# Antibody Fv design review: L-rhamnose mutarotase

The target is L-rhamnose mutarotase from Lachnoclostridium phytofermentans: MVRKAFKMQLFEGQAKEYEKRHNELWPEMKEMIHEYGGSNYTIFLDEETNVLYGYIELEDEEKWDKTAETEICKKWWAFMADIMETNPDNSPVSVSLKNVFHLD

The starting Fv, with its heavy and light chains each numbered sequentially: VH: QVQLVQSGAEVKKPGSSVKVSCKASGYEAKSVTDSWVRQAPGQGLEYLGIITINSGTPNYNEKFKGRVTITADKSTSTAYMELSSLRSEDTAVYYCARENRKPNGGEPLDEVWGQGTMVTVSS VL: DVVMTQSPLSLPVTLGQPASISCRSSQSVISVNGQNRLYWFQQRPGQSPRRLIYKNPNRDSGVPDRFSGSGSGTDFTLKISRVEAEDVGVYYCMQGFRPPPTFGQGTKLEIK

Computed backbone of the complex, before any changes:
């Protein structure tokens, strides 16, 4: 079990739209996340800065990294790109956070 | 030492389309993106869109969505920008620009511009 | 769209003197990784644009060190420490943070 945390940037004024899109998460995205070993995926928003803090549990990082190659992930990225900071290929700009503590 | 060579000037009638090509030559470094920017006579710069070369994924300025199409052909190192339903306001010099990945993989990359292609739309 | 506002729009300068060009964005252009997605371009008369500064304040390769960028967030400055004859042209700032990328109006630098 690998625990990963990261931060991303939401554009100003887009908090409600971000929440709406995730409340309407495409079934194929949910299936892909679970198929590639992801679980307990939680995203927090710091409303002062519009920074998003993601947390996910992964069975295997190498397996998870292959999600970027799936058509459904690429479609989701393109769908989300108008409201958050992305790289030219639509993947989110993200900064990995260091895991400094875990309590079962 | 990548050089970008664009297709020649075009004179077009309103309602028609134009397709401008942009071919890279020289060093075989992999371009990451190809962007299209235009400049009307005596005016500033306006962004049209971009294509990620490896994936072939375009992104357009919404102002031109529906009229602009950007494609790339990796085998010939050529990108294309097509603008349809031309109007006199589309008279401009059209530039392509490419950002290349540096050998060490660093985020900052070289950027190269084509010579520009004058497109004149008049009846 | 993010609006980029340059000042001055016309900048006459004596050879060998410093020049300063201001660019202000209508919203912050700082990436989550701390980098400013702010760029500066030079367009000499009759030529294609040339990037001078990427992700402010980084200078592109081959750009003389008399060119420097400063500022963060919404307020940015391009400085030329000593203007040379070859610096004549129009200077544009651009944000690459929030699509579409947008340019300032341009600042025309002239030798008086």
């Amino acid at each position: 079990m690998v625990r990963k945390a990261f931060k991303m940037q939401l554009f100003e004024g887009q908090a409600k739209e971000y929440e709406k899109r995730h409340n309407e998460l495409w079934p194929e995205m949910k299936e892909m996340i679970h198929e590639y070993g992801g679980s307990n995926y939680t995203i927090f928003l710091d409303e002062e800065t519009n920074v998003l803090y993601g947390y996910i549990e992964l069975e295997d990082e190498e397996k998870w990294d292959k999600t970027a190659e799936t058509e459904i992930c690429k479609k989701w990225w393109a769908f989300m790109a108008d409201i958050m900071e992305t790289n030219p290929d639509n993947s989110p700009v993200s900064v990995s956070l260091k895991n400094v503590f875990h309590l079962d | 030492q990548v050089q970008l060579v664009q297709s020649g000037a075009e004179v077009k009638k309103p309602g028609s389309s134009v397709k401008v090509s942009c071919k890279a030559s020289g060093y075989e470094a992999k371009s990451v993106t190809d962007s299209w920017v235009r400049q009307a006579p005596g005016q500033g710069l306006e962004y049209l869109g971009i294509i990620t070369i490896n994936s072939g994924t375009p992104n357009y300025n919404e102002k031109f969505k529906g009229r602009v199409t950007i494609t790339a052909d990796k085998s010939t190192s050529t990108a294309y920008m097509e603008l349809s339903s031309l109007r006199s306001e589309d008279t401009a010099v059209y530039y392509c620009a490419r950002e290349n990945r540096k050998p060490n993989g660093g985020e900052p990359l070289d950027e190269v511009w084509g010579q520009g292609t004058m497109v004149t739309v008049s009846s | 769209d993010v609006v980029m506002t340059q000042s001055p729009l016309s900048l006459p300068v004596t050879l060998g003197q410093p020049a300063s060009i201001s660019c202000r964005s209508s919203q912050s252009v700082i990436s989550v990784n701390g980098q400013n997605r702010l760029y500066w371009f030079q367009q000499r008369p009759g030529q294609s644009p040339r990037r001078l500064i990427y992700k402010n304040p980084n200078r592109d390769s081959g750009v003389p060190d008399r060119f420097s960028g400063s500022g963060s967030g919404t307020d940015f400055t391009l400085k030329i420490s000593r203007v040379e004859a070859e610096d004549v042209g129009v200077y544009y700032c651009m944000q690459g943070f929030r699509p579409p990328p947008t340019f300032g109006q341009g600042t025309k630098l002239e030798i008086k």

All structures and binding outcomes here come from computation, and none has been measured.

## 1. Light V32I

Following light V32I, the complex shows essentially unchanged predicted binding. Light V32 rests against target K7, M8, Q9 and V93, and its backbone hydrogen-bonds to target E85. Isoleucine keeps all this and also reaches target V51 and V95. Elsewhere, the heavy chain trades contacts around target P88 and D89, and light F97 leaves target Q9. The extra carbon appears to fit without net benefit, so the starting design remains the baseline.

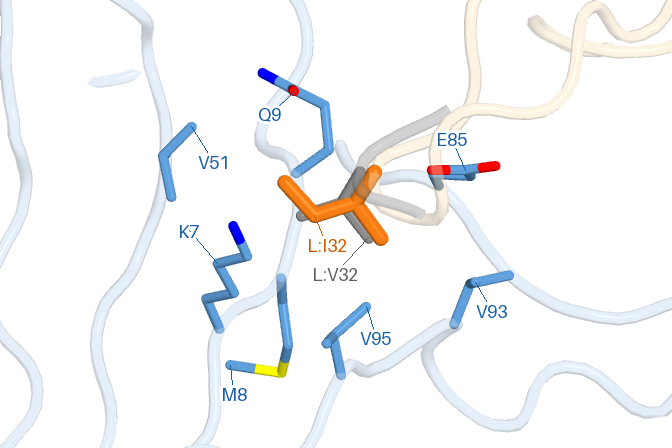
Light V32I, with the old side chain in gray, the new one in orange and target residues, including K7, V51, E85 and V95, in blue. Each close-up shows one of several predicted models, with close polar atoms joined by dashes; the description keeps to bonds found in a majority of the models.

## 2. Light S31A/P101Y

Under light S31A/P101Y, predicted affinity goes down. In the baseline, light S31 hydrogen-bonds to target E85, while light P101 has no consistent contact. The mutant cannot be placed reliably on the target. Losing the serine hydroxyl is a plausible cause, but replacing the proline could also disturb CDR-L3. Neither swap is kept.

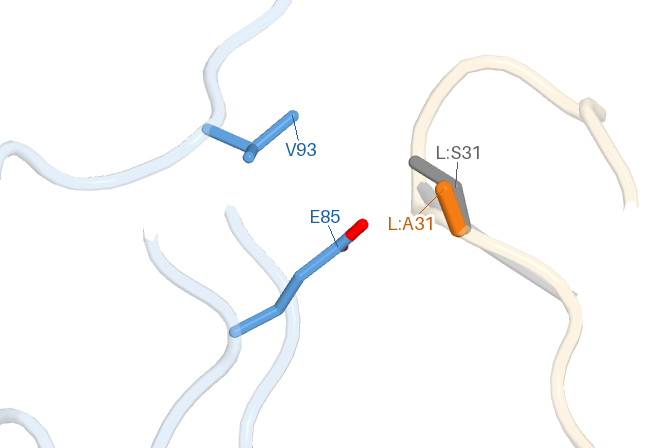
Light S31A, shown with target E85 and V93.

## 3. Heavy T57V / light V32I

The expected outcome of heavy T57V / light V32I is no real change in binding. Heavy position 57 only grazes target N90 as either threonine or valine, suggesting that its hydroxyl matters little. Light I32 again reaches target V51 and V95, while heavy T52 gains a hydrogen bond to the target D89 backbone and light F97 loses target Q9. The baseline stands.

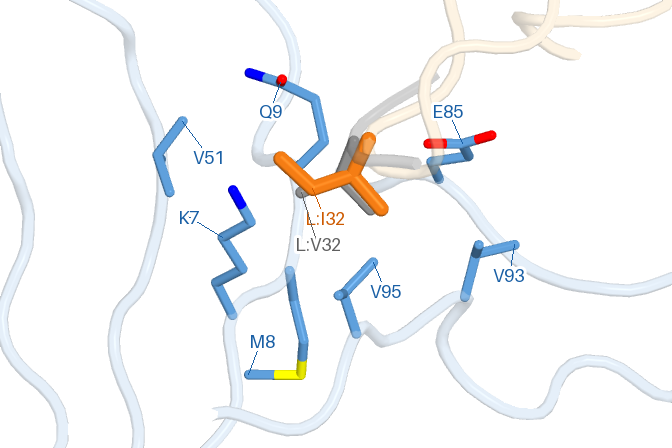
Light V32I among target K7, M8, Q9, V51, E85, V93 and V95.

## 4. Heavy T33I / light P99R

With heavy T33I / light P99R, modelled affinity improves over the baseline. Heavy I33 lies against target P88, as the threonine did, but offers the proline ring a wholly nonpolar surface. Light position 99 exchanges packing against target F11 for an arginine hydrogen bond to target N90. Heavy I50 also meets target P88, while heavy T52 loses its hydrogen bond to that residue's backbone. Either swap could account for the gain, and both enter the baseline.

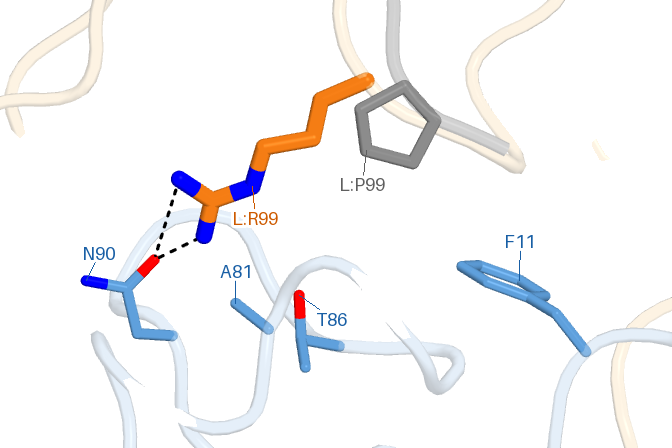
Light P99R, shown with target F11, A81, T86 and N90.

## 5. Light R98Y

What light R98Y produces is weaker predicted binding. Both side chains lean on target F11, but light V32 loses target Q9, V93 and its backbone hydrogen bond to E85. New contacts, from light V32 to target V51 and heavy T57 to target D89, apparently do not compensate. Arginine's charge may also suit the nearby acidic target D82. The baseline keeps light R98.

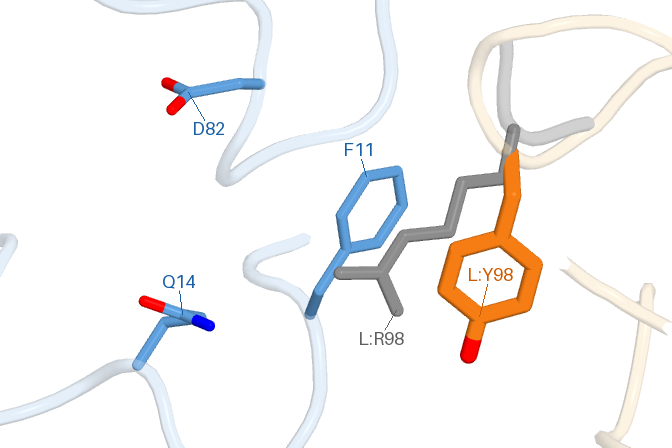
Light R98Y, shown with target F11, Q14 and D82.

## 6. Light V32T

Following light V32T, the complex shows severely impaired predicted binding. No dependable pose emerges, so the new contacts are unknown. Threonine has nearly the shape of valine, with a hydroxyl replacing one methyl. Since isoleucine is tolerated, the likely problem is polarity against the target strands around M8 and V93. The swap is dropped.

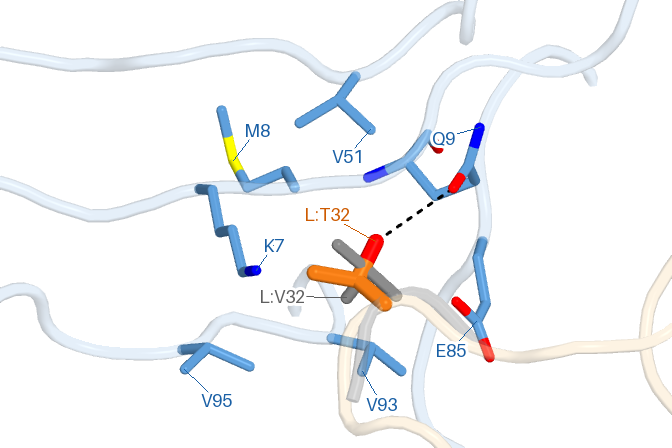
Light V32T, with target residues including K7, M8, Q9, E85 and V93.

## 7. Light S31H

Under light S31H, computed affinity falls sharply. The baseline serine hydrogen-bonds to target E85, whereas the mutant's placement is uncertain. Histidine can donate a hydrogen bond too, but its ring probably cannot match the short reach and compact fit of serine. Light S31 stays.

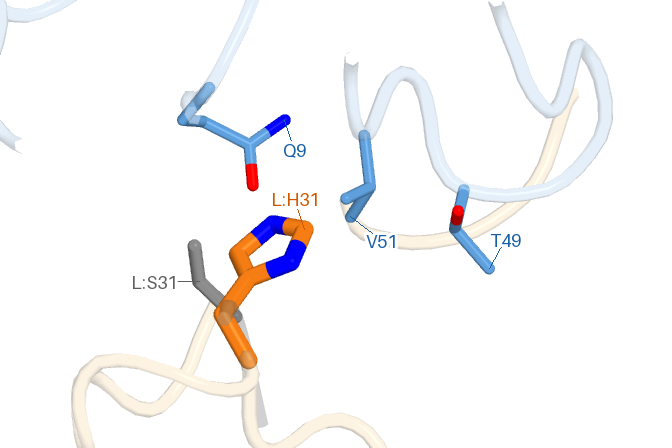
Light S31H, with the old binder laid onto the new pose and target Q9, T49 and V51 drawn.

## 8. Light F97I

The predicted outcome of light F97I is no real change in binding. In this baseline, light F97 touches target F11 and E85. Isoleucine retains only E85, and the salt bridge from light R37 to target E85 disappears. The contacts do not explain why these losses cost so little. The swap is not carried forward.

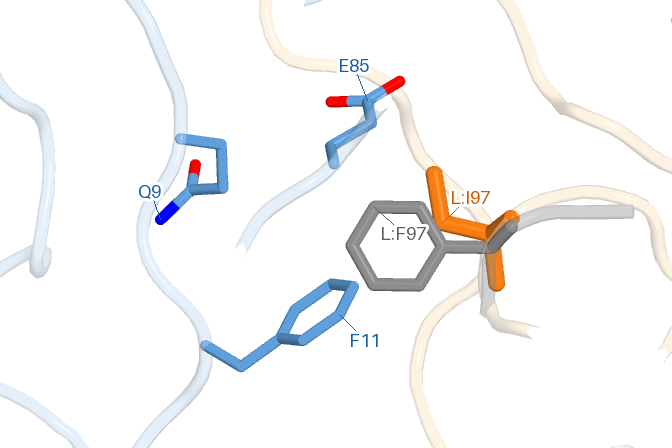
Light F97I, shown with target Q9, F11 and E85.

## 9. Heavy T52L

With heavy T52L, predicted affinity improves over the baseline. Heavy T52 now sits against target D89, having lost its hydrogen bond to the target backbone in mutant 4. Leucine keeps that contact and extends to target P88, joining heavy I33 and I50. With no other contact changing, fuller nonpolar coverage of the proline is the likely reason. This mutant becomes the baseline.

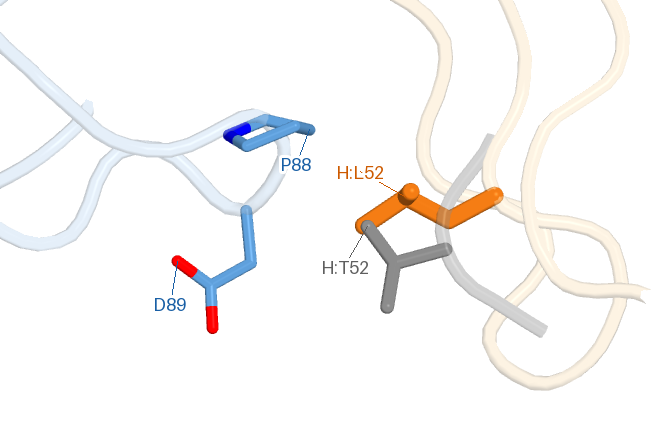
Heavy T52L beside target P88 and D89.

## 10. Heavy P58T / light F97I

What heavy P58T / light F97I produces is essentially unaltered modelled binding. Heavy position 58 makes no lasting contact with either side chain. Light I97 gives up target Q9 and F11 but keeps E85, and heavy T57 picks up target D89. The aromatic ring again looks dispensable, and the baseline is unchanged.

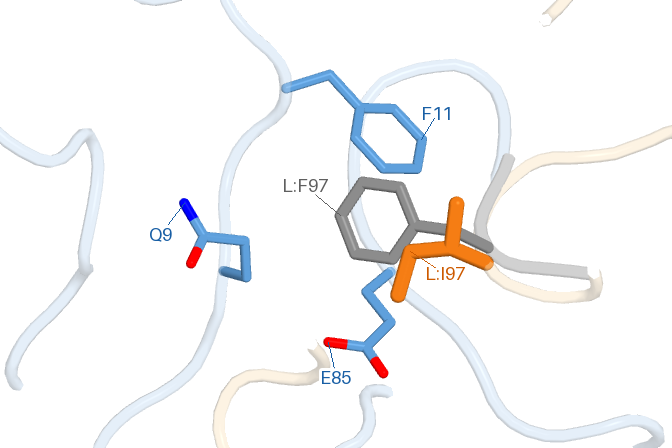
Light F97I, with target Q9, F11 and E85 drawn.

## 11. Light R98H

Following light R98H, the complex shows impaired predicted binding. Histidine meets target F11 just as arginine does, so the contacts alone give no reason. Like tyrosine, histidine is mostly uncharged at neutral pH and may forfeit an attraction to target E12 and D82, although no salt bridge to them is modelled. The swap is set aside.

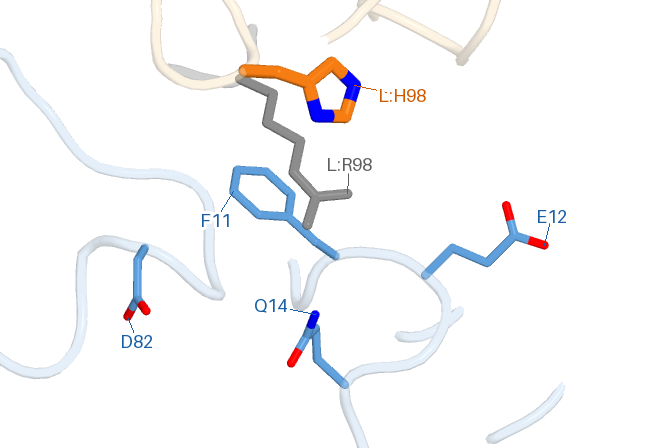
Light R98H, shown with target F11, E12, Q14 and D82.

## 12. Heavy L52Y / light V32I

Under heavy L52Y / light V32I, expected affinity drops steeply. Heavy Y52 holds on to target D89 but loses P88, while light I32 adds its usual contacts with target V51 and V95. Light V32I is neutral on the starting design, which points to a poor fit of the bulky tyrosine, though heavy L52Y is not tested alone. Neither swap is kept.

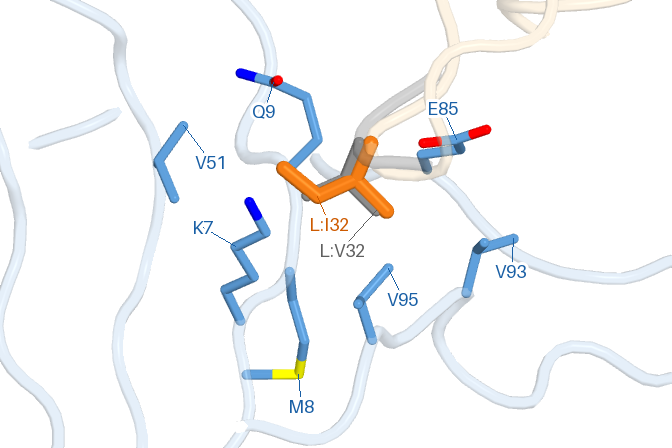
Light V32I, with target residues including M8, V51, E85, V93 and V95.

## 13. Light R98Y

The computed outcome of light R98Y, now on the baseline carrying heavy L52, is a loss of binding. Tyrosine still touches target F11, and this time no other contact changes. The disturbance of light V32 in mutant 5 therefore seems unnecessary for the loss, leaving arginine's charge or flexibility as the more consistent inference. The baseline stands.

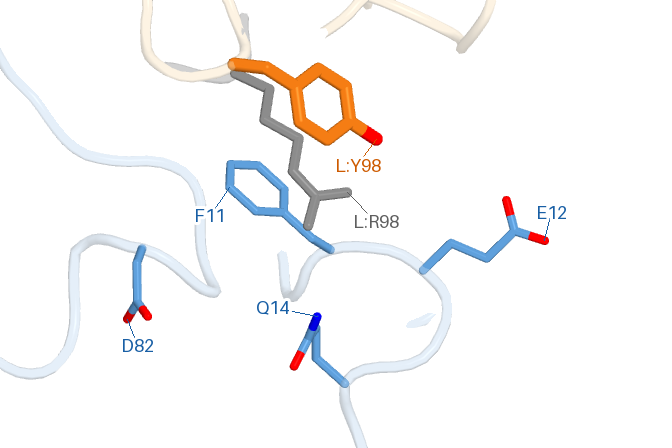
Light R98Y, shown with target F11, E12, Q14 and D82.

## 14. Heavy R101Y

With heavy R101Y, predicted affinity improves over the baseline. Neither arginine nor tyrosine at this CDR-H3 position touches the target consistently, so the contacts leave the gain unexplained. An indirect effect on loop shape or local charge is possible. The swap joins the baseline.

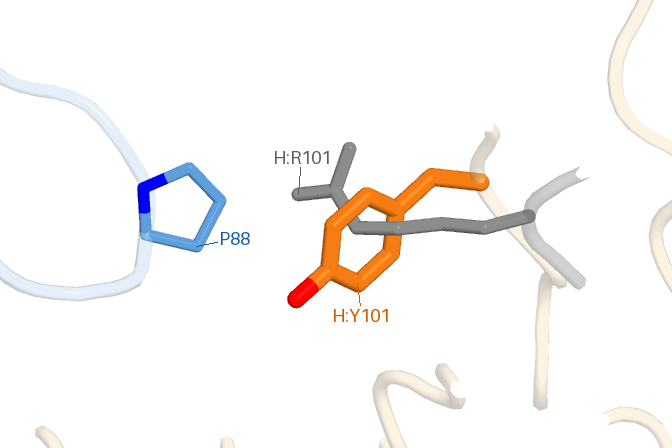
Heavy R101Y, shown with target P88.

## 15. Light S31A/F97I

What light S31A/F97I produces is much weaker predicted binding. Light A31 loses the serine's hydrogen bond and only brushes target E85 and V93. Light I97 loses target Q9 and F11, and the light R37 salt bridge to target E85 breaks. The Fv shifts: heavy L52 leaves target P88 and meets K74, heavy T57 meets target K75, and heavy I33 adds target D89. Since light F97I alone is neutral on an earlier baseline, the missing hydroxyl is the likelier cause, though the swaps may compound each other. Both are discarded.

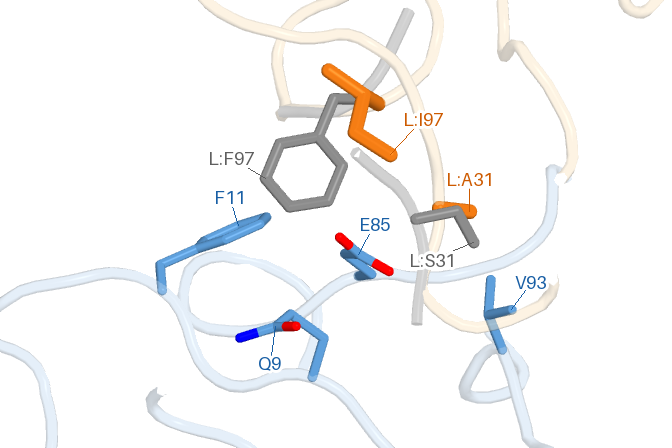
Light S31A/F97I, shown with target Q9, F11, E85 and V93.

## The final design and what the target favors

The best design is mutant 14, which carries heavy T33I/T52L/R101Y and light P99R. It is predicted to bind far better than the start, with a confidently modelled interface.

Its sequence: VH: QVQLVQSGAEVKKPGSSVKVSCKASGYEAKSVIDSWVRQAPGQGLEYLGIILINSGTPNYNEKFKGRVTITADKSTSTAYMELSSLRSEDTAVYYCARENYKPNGGEPLDEVWGQGTMVTVSS VL: DVVMTQSPLSLPVTLGQPASISCRSSQSVISVNGQNRLYWFQQRPGQSPRRLIYKNPNRDSGVPDRFSGSGSGTDFTLKISRVEAEDVGVYYCMQGFRRPPTFGQGTKLEIK

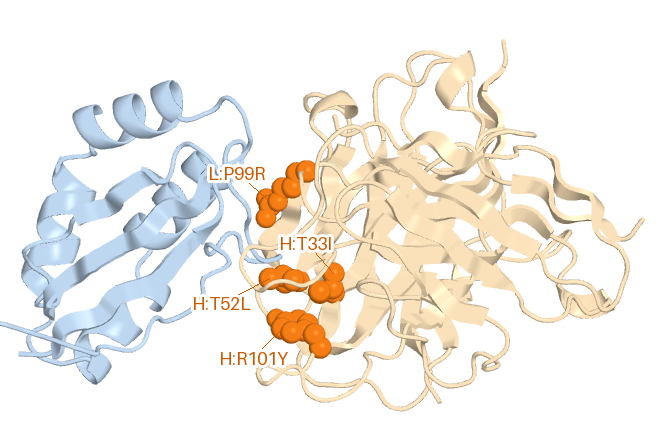
The whole final complex, with the target in pale blue, the binder in pale orange and side chains that differ from the start as orange spheres.

The predictions favor a binder that holds target E85 with polar groups: a small hydroxyl at light 31, the backbone of light 32 and a salt bridge from light R37, although mutant 8 tolerates losing that bridge. Every mutant that replaces light S31 fares worse. Light 32 suits valine or isoleucine against the neighboring target strands, and polar threonine is best avoided.

Around target P88, the predictions favor aliphatic side chains, here heavy I33, I50 and L52. Leucine at heavy 52 has the clearest support, and tyrosine there is suspect. The rest of this target loop takes hydrogen bonds: in the final model, heavy N59 bonds to target N90, and light R99 to target T86, N90 and the N87 backbone. The benefits of heavy I33 and light R99 remain unseparated.

Beside target F11, arginine is favored at light 98 over tyrosine or histidine, whereas light 97 accepts either phenylalanine or isoleucine. Tyrosine is preferred to arginine at heavy 101 despite making no steady contact. Overall, predicted binding is strongest when the polar grip on target E85 is preserved and target P88 is well covered by nonpolar side chains.